The target is the HTH merR-type domain-containing protein from Pediococcus ethanolidurans.

Target sequence: MKIKDAAKLIGIPTETIYYYERAGIIPKVGRDKSGYRDYQTSDLNWLFMVKRFRQTGFSVASIKRFTDMLVSPEDHREEEKQFLNNQLAEVDQKIIALQESKAMLKYKIETFDYHLGLANDKEHPTPEKMWENPNFNLD

Starting nanobody, numbered sequentially along the chain: QVQLAESGGGLVQPGGSLRLSCSASGGDFSRFRLGWYRQAPGKQRELVASIYTLGEVKTNYADSVKGRFTISRDNVEKRVYLEMNNLKPEDTAVYYCNARELLWDYWGQGTQVTVSS

The predicted pose of the binder on its target:
Amino acid sequence: MKIKDAAKLIGIPTETIYYYERAGIIPKVGRDKSGYRDYQTSDLNWLFMVKRFRQTGFSVASIKRFTDMLVSPEDHREEEKQFLNNQLAEVDQKIIALQESKAMLKYKIETFDYHLGLANDKEHPTPEKMWENPNFNLD
Amino acid sequence: QVQLAESGGGLVQPGGSLRLSCSASGGDFSRFRLGWYRQAPGKQRELVASIYTLGEVKTNYADSVKGRFTISRDNVEKRVYLEMNNLKPEDTAVYYCNARELLWDYWGQGTQVTVSS
Repeated sequence: MKIKDAAKLIGIPTETIYYYERAGIIPKVGRDKSGYRDYQTSDLNWLFMVKRFRQTGFSVASIKRFTDMLVSPEDHREEEKQFLNNQLAEVDQKIIALQESKAMLKYKIETFDYHLGLANDKEHPTPEKMWENPNFNLD
Repeated sequence: QVQLAESGGGLVQPGGSLRLSCSASGGDFSRFRLGWYRQAPGKQRELVASIYTLGEVKTNYADSVKGRFTISRDNVEKRVYLEMNNLKPEDTAVYYCNARELLWDYWGQGTQVTVSS
């Protein structure tokens, strides 16, 4: 498929796809007989993987290093696996932090009307020690 | 689905030559990193030679085979070759064709090369 269709399918702007190829974040894309870029399933899978890595906060430098290992004539399978394990661990830490933040927001929402009612009654409960709440400290 | 089939193995005297061939079906052959691996009894599978051709041709050889072995590919016939010259008894192994497409590895069934007097 052509770059316009690849961009629509994967959800990446065409200028970003050109940048990824130029910067070596994805491998060079093959061309058809007319000289136009022809995106195959392997190219689309690579673009999708890069999109997901970027959405989770991976730097373009780290993605480029991973791409360099994948296209290397040398065997980097153990280093590739270690890269993926390290990135998974990084994502897991972000999930924990977001779960902690979600729990605190949920608590504030659930208690919002109660605190408003207490302000109207001029009664003020003792503030809880939020740092001791296990729902806000999951590790 | 990508399928690989090796041929050209056999018994050869020390100092002899063999040419291994691997045919591929399925996938996008022009995008594959192609390689030959070998495994001797009781040893781990090791990279012998590899070739990647998106952009400039990039090759790599194990130190033990440099100057004796040559990898090449034919994108029209969807084949990868290993020209093995000046064979030594330590080259005796099962030789496997490998293709890699991004996150996928494909392997052939292997072909036996035996170097013995």

The structures and binding effects described here, however plausible, are computed rather than measured.

The first mutant swaps the binder's Leu54 to Met in CDR2 and Glu101 to Val in CDR3, and the complex is predicted to strengthen. Leu54 only grazes target Lys28, whereas the longer, flexible methionine rests against target Val29. Val101 largely gives up the glutamate's contact with target Ser42. Elsewhere, binder Asp28 meets target Gln40, and binder Leu102 replaces its neighbour Leu103 against target Met49. Either swap could account for the gain, and both enter the running best.

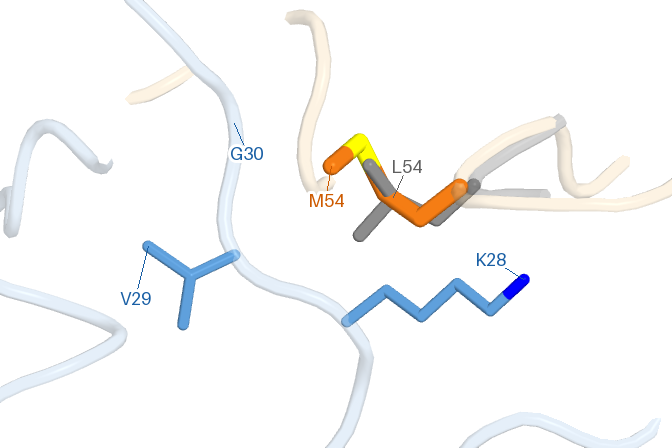
Leu54 to Met beside target Lys28, Val29 and Gly30, with the old side chain gray, the new one orange and target residues blue. The close-ups each come from a single predicted structure, whose polar contacts are dashed; only those that persist from model to model count as bonds in the text.

Predicted engagement by the mutant carrying Arg31 to Lys in CDR1 and Arg100 to Leu in CDR3 wanes sharply. Arg31 had hydrogen-bonded to the target's Asp38 backbone, lain against its Gln40 and formed a salt bridge with its Asp43, while Arg100 had paired with target Glu80. No reliable binding arrangement emerges, perhaps because both charged anchors are disturbed together.

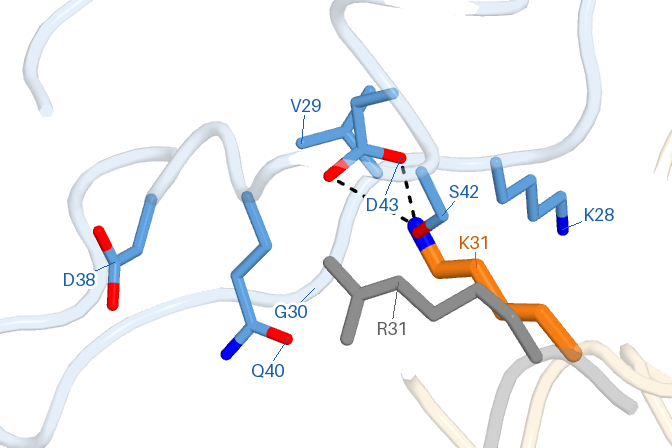
Arg31 to Lys near target Asp38, Gln40 and Asp43.

With Arg31 to Thr and, in CDR3, Asp105 to Trp, the binder is expected to fall far short of the running best. Its position on the target is uncertain. Neither new side chain is charged, so the former salt bridges to target Asp43 and Arg77 cannot form, which may explain the loss.

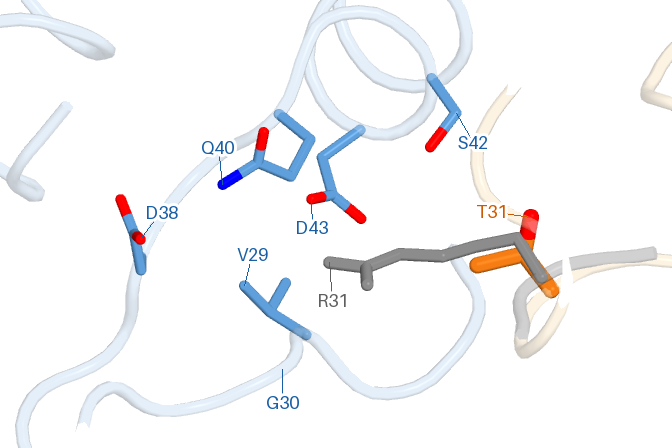
Arg31 to Thr with target Asp38, Gln40 and Asp43.

Owing to the lone CDR3 swap of Leu102 to Trp, the modelled complex weakens. Leucine nestles against Asn45, Trp46 and Met49 on a target helix, and tryptophan keeps the latter two but loses Asn45. The broad, rigid ring probably fits this surface less well than an aliphatic chain.

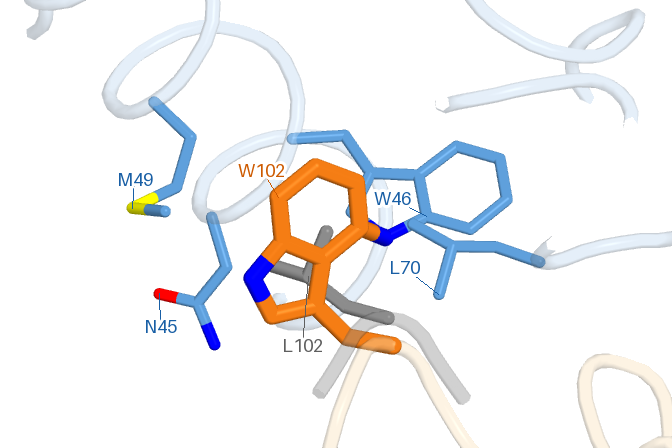
Leu102 to Trp beside target Asn45, Trp46 and Met49.

After Asp28 to Ser in CDR1 and Tyr52 to Phe in CDR2, computed engagement drops steeply. Asp28 had touched target Gln40 and hydrogen-bonded to target Ser42, and Tyr52 had leaned on target Val71. The mutant cannot be placed dependably, and it is unclear whether the missing carboxylate or the missing ring hydroxyl matters more.

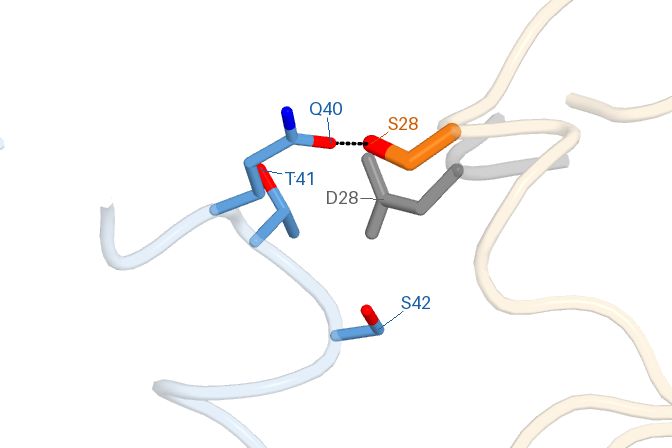
Asp28 to Ser near target Gln40, Thr41 and Ser42.

With Arg33 to Tyr in CDR1 and Leu102 to Glu, the binder is predicted to underperform the running best. Tyr33 touches target Val71 but lacks the arginine's hydrogen bond to the target's Ser72 backbone. Glu102 gains target Ser42 and leaves target Met49, plausibly because a charge suits that nonpolar side chain poorly. Binder Tyr52 and Arg100 gain contacts on the target's Leu70 to Pro73 stretch, while binder Met54 loses target Val29.

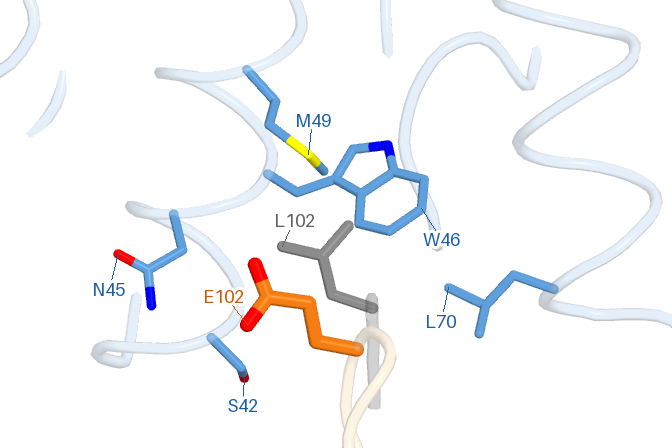
Leu102 to Glu among target Ser42, Asn45, Trp46 and Met49.

Swapping Arg100 to Asp and Asp105 to Gln weakens the predicted complex. Asp100 takes over the salt bridge to target Arg77, which Gln105 merely lies against. Target Glu80 now pairs with binder Arg33, which also bonds to the backbone of target Met69 and Leu70. Although position 100 no longer puts a like charge beside target Arg77, the original pairing seems the better fit.

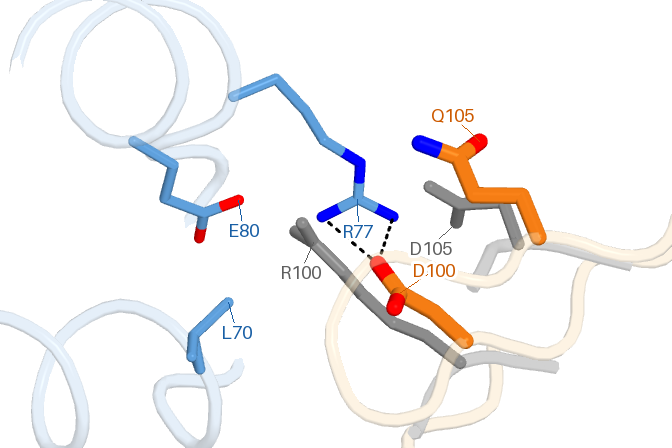
Arg100 to Asp and Asp105 to Gln with target Leu70, Arg77 and Glu80.

Modelled engagement by the mutant combining Arg33 to Asp with Thr59 to Phe, in CDR2, wanes. Neither new residue holds a lasting contact, so the bond to the target's Ser72 backbone disappears, as does the threonine's faint touch on target Pro73. Several surrounding contacts also shift. Aspartate's side chain cannot donate a hydrogen bond as arginine's does, which may contribute.

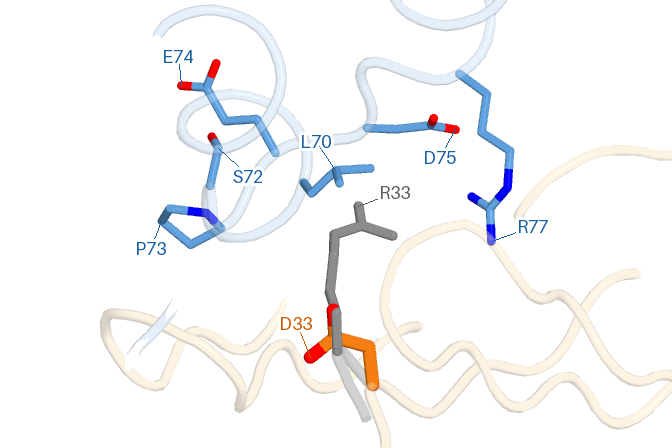
Arg33 to Asp near target Ser72, Glu74, Asp75 and Arg77.

With Val101 to Leu and Leu102 to Met in place, the binder is expected roughly to match the running best, and neither swap is kept. Leu101 reaches target Ser42, and Met102 covers target Asn45, Trp46 and Met49 just as leucine does. This patch apparently accepts a flexible hydrophobic chain of similar size.

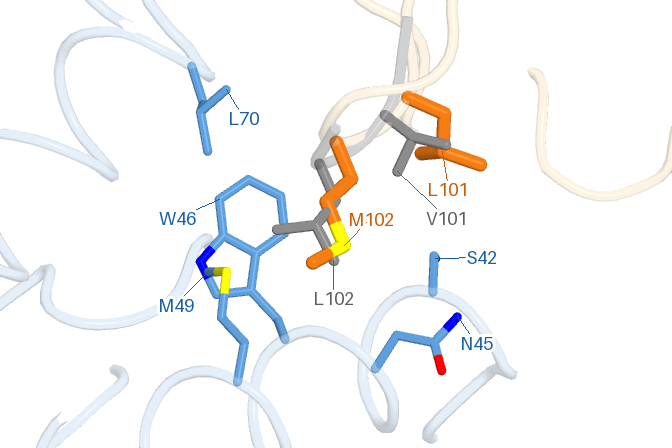
Val101 to Leu and Leu102 to Met beside target Ser42, Asn45, Trp46 and Met49.

Owing to Arg31 to Lys and Met54 to Trp together, the computed complex weakens. Lys31 keeps the salt bridge to target Asp43 and bonds to target Ser42, but releases the target's Asp38 backbone and Gln40, which binder Asp28 also leaves. Trp54 trades target Val29 for the target's Pro27, Trp46 and Lys28 backbone. Charge alone may not replace arginine's broad guanidinium group, though the tryptophan could equally be responsible.

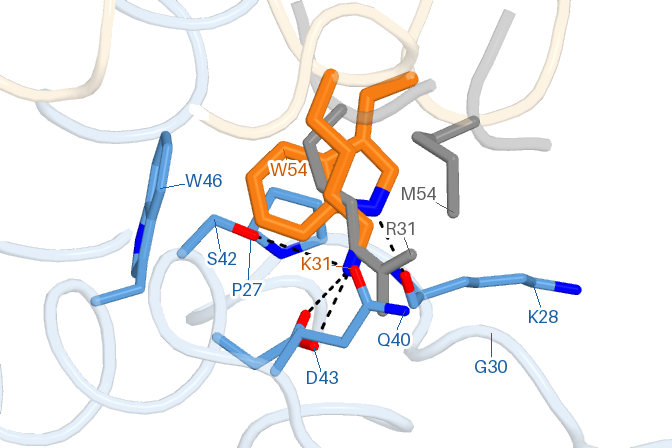
Arg31 to Lys and Met54 to Trp with target Pro27, Lys28, Ser42, Asp43 and Trp46.

For Ser50 to Pro in CDR2 with Val101 to Glu, predicted engagement falls greatly, leaving no trustworthy model of the complex. Ser50 had sat against target Pro73 and hydrogen-bonded to its backbone, and proline has no donor to offer. Val101 made only glancing contacts and glutamate was tolerated there at the start, so proline is the likelier cause, though it is not tested alone.

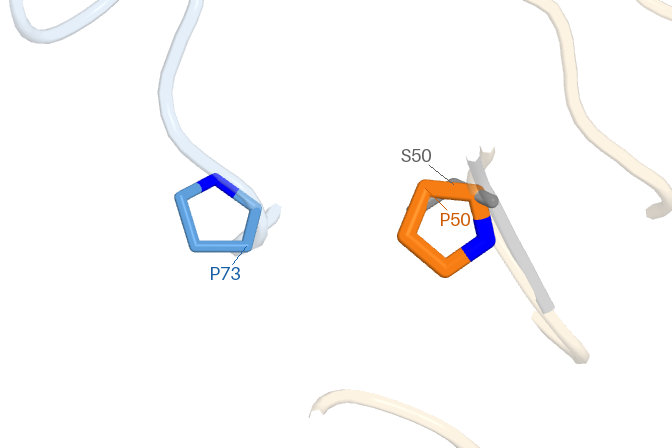
Ser50 to Pro beside target Pro73.

With Arg31 to Asp and Tyr52 to Arg, the binder is predicted to trail the running best by a wide margin. The new contacts cannot be read reliably. Presumably an acid is unwelcome facing target Asp43, and a charged chain substitutes poorly for an aromatic ring against target Val71.

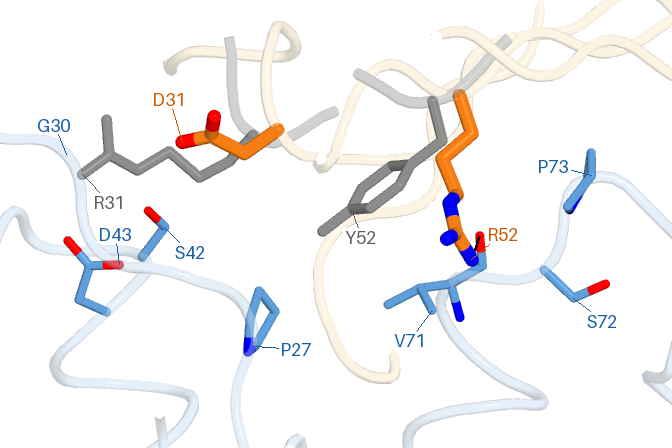
Arg31 to Asp and Tyr52 to Arg near target Asp43 and Val71.

Owing to Asp105 to Glu alone, the modelled complex strengthens, and this mutant becomes the running best. Both acids form a salt bridge with target Arg77, so the contacts do not themselves explain the gain. The extra methylene may let the pair meet in a more relaxed geometry.

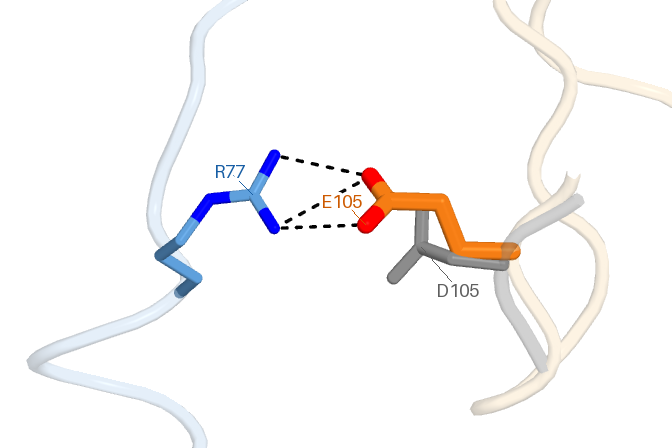
Asp105 to Glu beside target Arg77.

Computed engagement by the single Arg33 to Tyr mutant wanes severely. In the running best, Arg33 hydrogen-bonds to the backbone of target Ser72 and Glu74, whereas tyrosine simply rests on Ser72. Binder Arg31 also loses its hold on target Asp38 and Gln40, suggesting that the backbone bonds help seat the rest of CDR1.

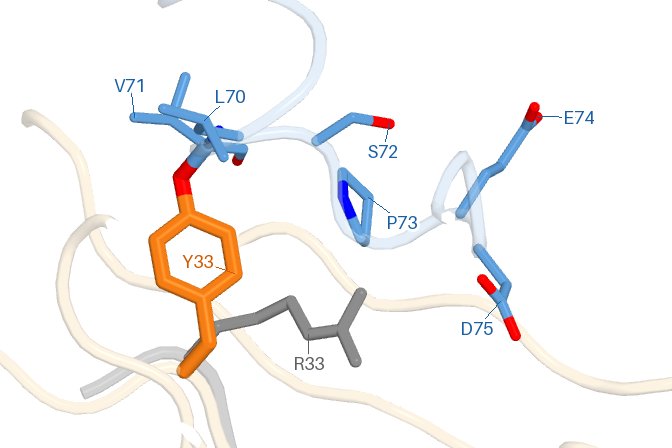
Arg33 to Tyr near target Ser72, Pro73 and Glu74.

With Arg100 to Lys in place, predicted binding is about level with the running best, which stays unchanged. Lysine preserves the salt bridge to target Glu80 and touches target Leu70, while binder Arg33 adds a bond to the target's Pro73 backbone. Either basic residue seems to serve at position 100.

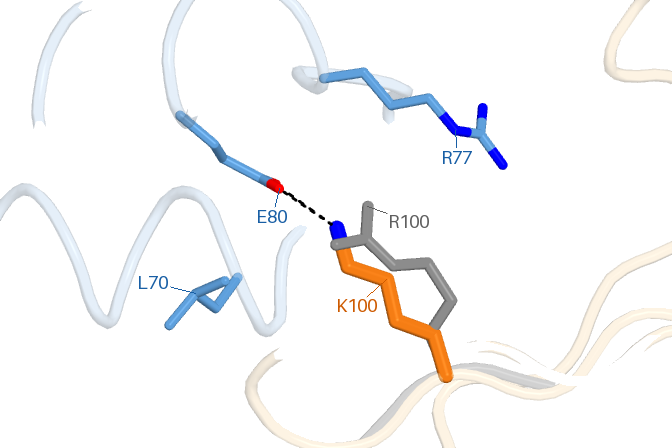
Arg100 to Lys with target Leu70, Arg77 and Glu80.

Swapping Asp28 to Arg and Ser50 to Ile greatly weakens the computed complex, and no dependable arrangement is found. Asp28 had hydrogen-bonded to the side chain and backbone of target Ser42, and Ser50 to the backbone of target Pro73. Both bulkier replacements probably disrupt these short polar links.

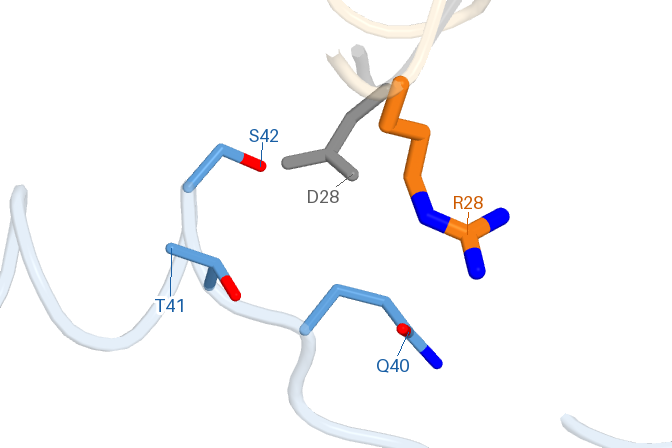
Asp28 to Arg near target Gln40, Thr41 and Ser42.

Engagement by the Glu105 to Gln mutant is predicted to wane. The neutral amide scarcely reaches target Arg77, and the binder's framework residue Tyr37 loses its hydrogen bond to target Asp75. Since glutamine is nearly the size of glutamate, the negative charge is likely what matters.

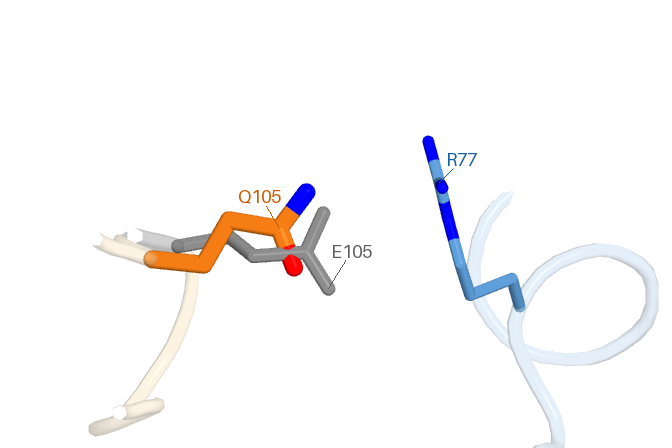
Glu105 to Gln beside target Arg77.

With Ser30 to Asp and Arg33 to Lys, both in CDR1, the binder is expected to outbind the running best, and both swaps are kept. Position 30 has no persistent target contact before or after. Lys33 lies against target Ser72 and bonds to the target backbone at Leu70 and Ser72, where arginine used Ser72 and Glu74. Its compact amine may suit this site, but an indirect effect of Asp30 cannot be excluded.

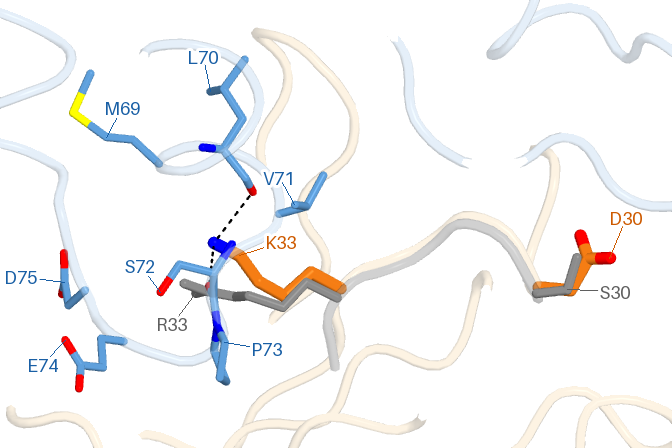
Ser30 to Asp and Arg33 to Lys with target Leu70, Ser72 and Glu74.

This last mutant is the best overall and is predicted to bind far better than the start. It carries Ser30 to Asp, Arg33 to Lys, Leu54 to Met, Glu101 to Val and Asp105 to Glu.

Final sequence: QVQLAESGGGLVQPGGSLRLSCSASGGDFDRFKLGWYRQAPGKQRELVASIYTMGEVKTNYADSVKGRFTISRDNVEKRVYLEMNNLKPEDTAVYYCNARVLLWEYWGQGTQVTVSS

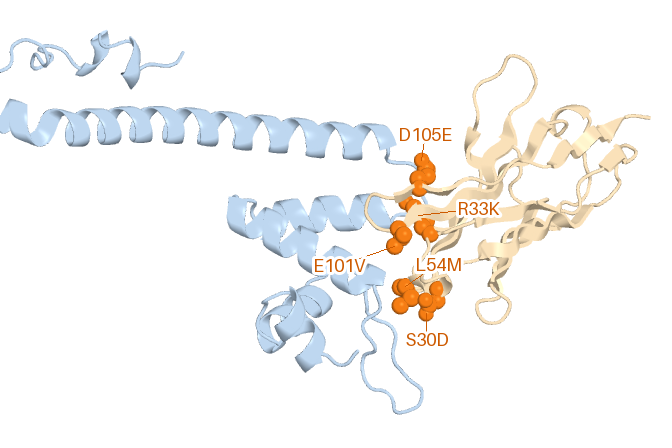
The final complex, with the target pale blue, the binder pale orange and side chains that differ from the start as orange spheres.

Against this target, the predictions favor complementary charges on the binder: arginine at 31 for target Asp43, arginine or lysine at 100 for target Glu80, and an acid at 105, preferably glutamate, for target Arg77. They also favor hydrogen-bond donors facing the target backbone from Leu70 to Glu74, supplied by a long basic residue at 33 and serine at 50. Position 102 does best with leucine or methionine against target Asn45, Trp46 and Met49. Binder Asp28, Tyr52 and Met54 meet target Ser42, Val71 and Val29 respectively, although these positions, like 31 and 50, are changed only in paired swaps.

The predictions disfavor tyrosine at 33, tryptophan at 102 and loss of the charge at 105. On the weaker evidence of paired swaps, they also argue against replacing Arg31, Asp28, Ser50 or Tyr52, and against an acid at 33, 100 or 102.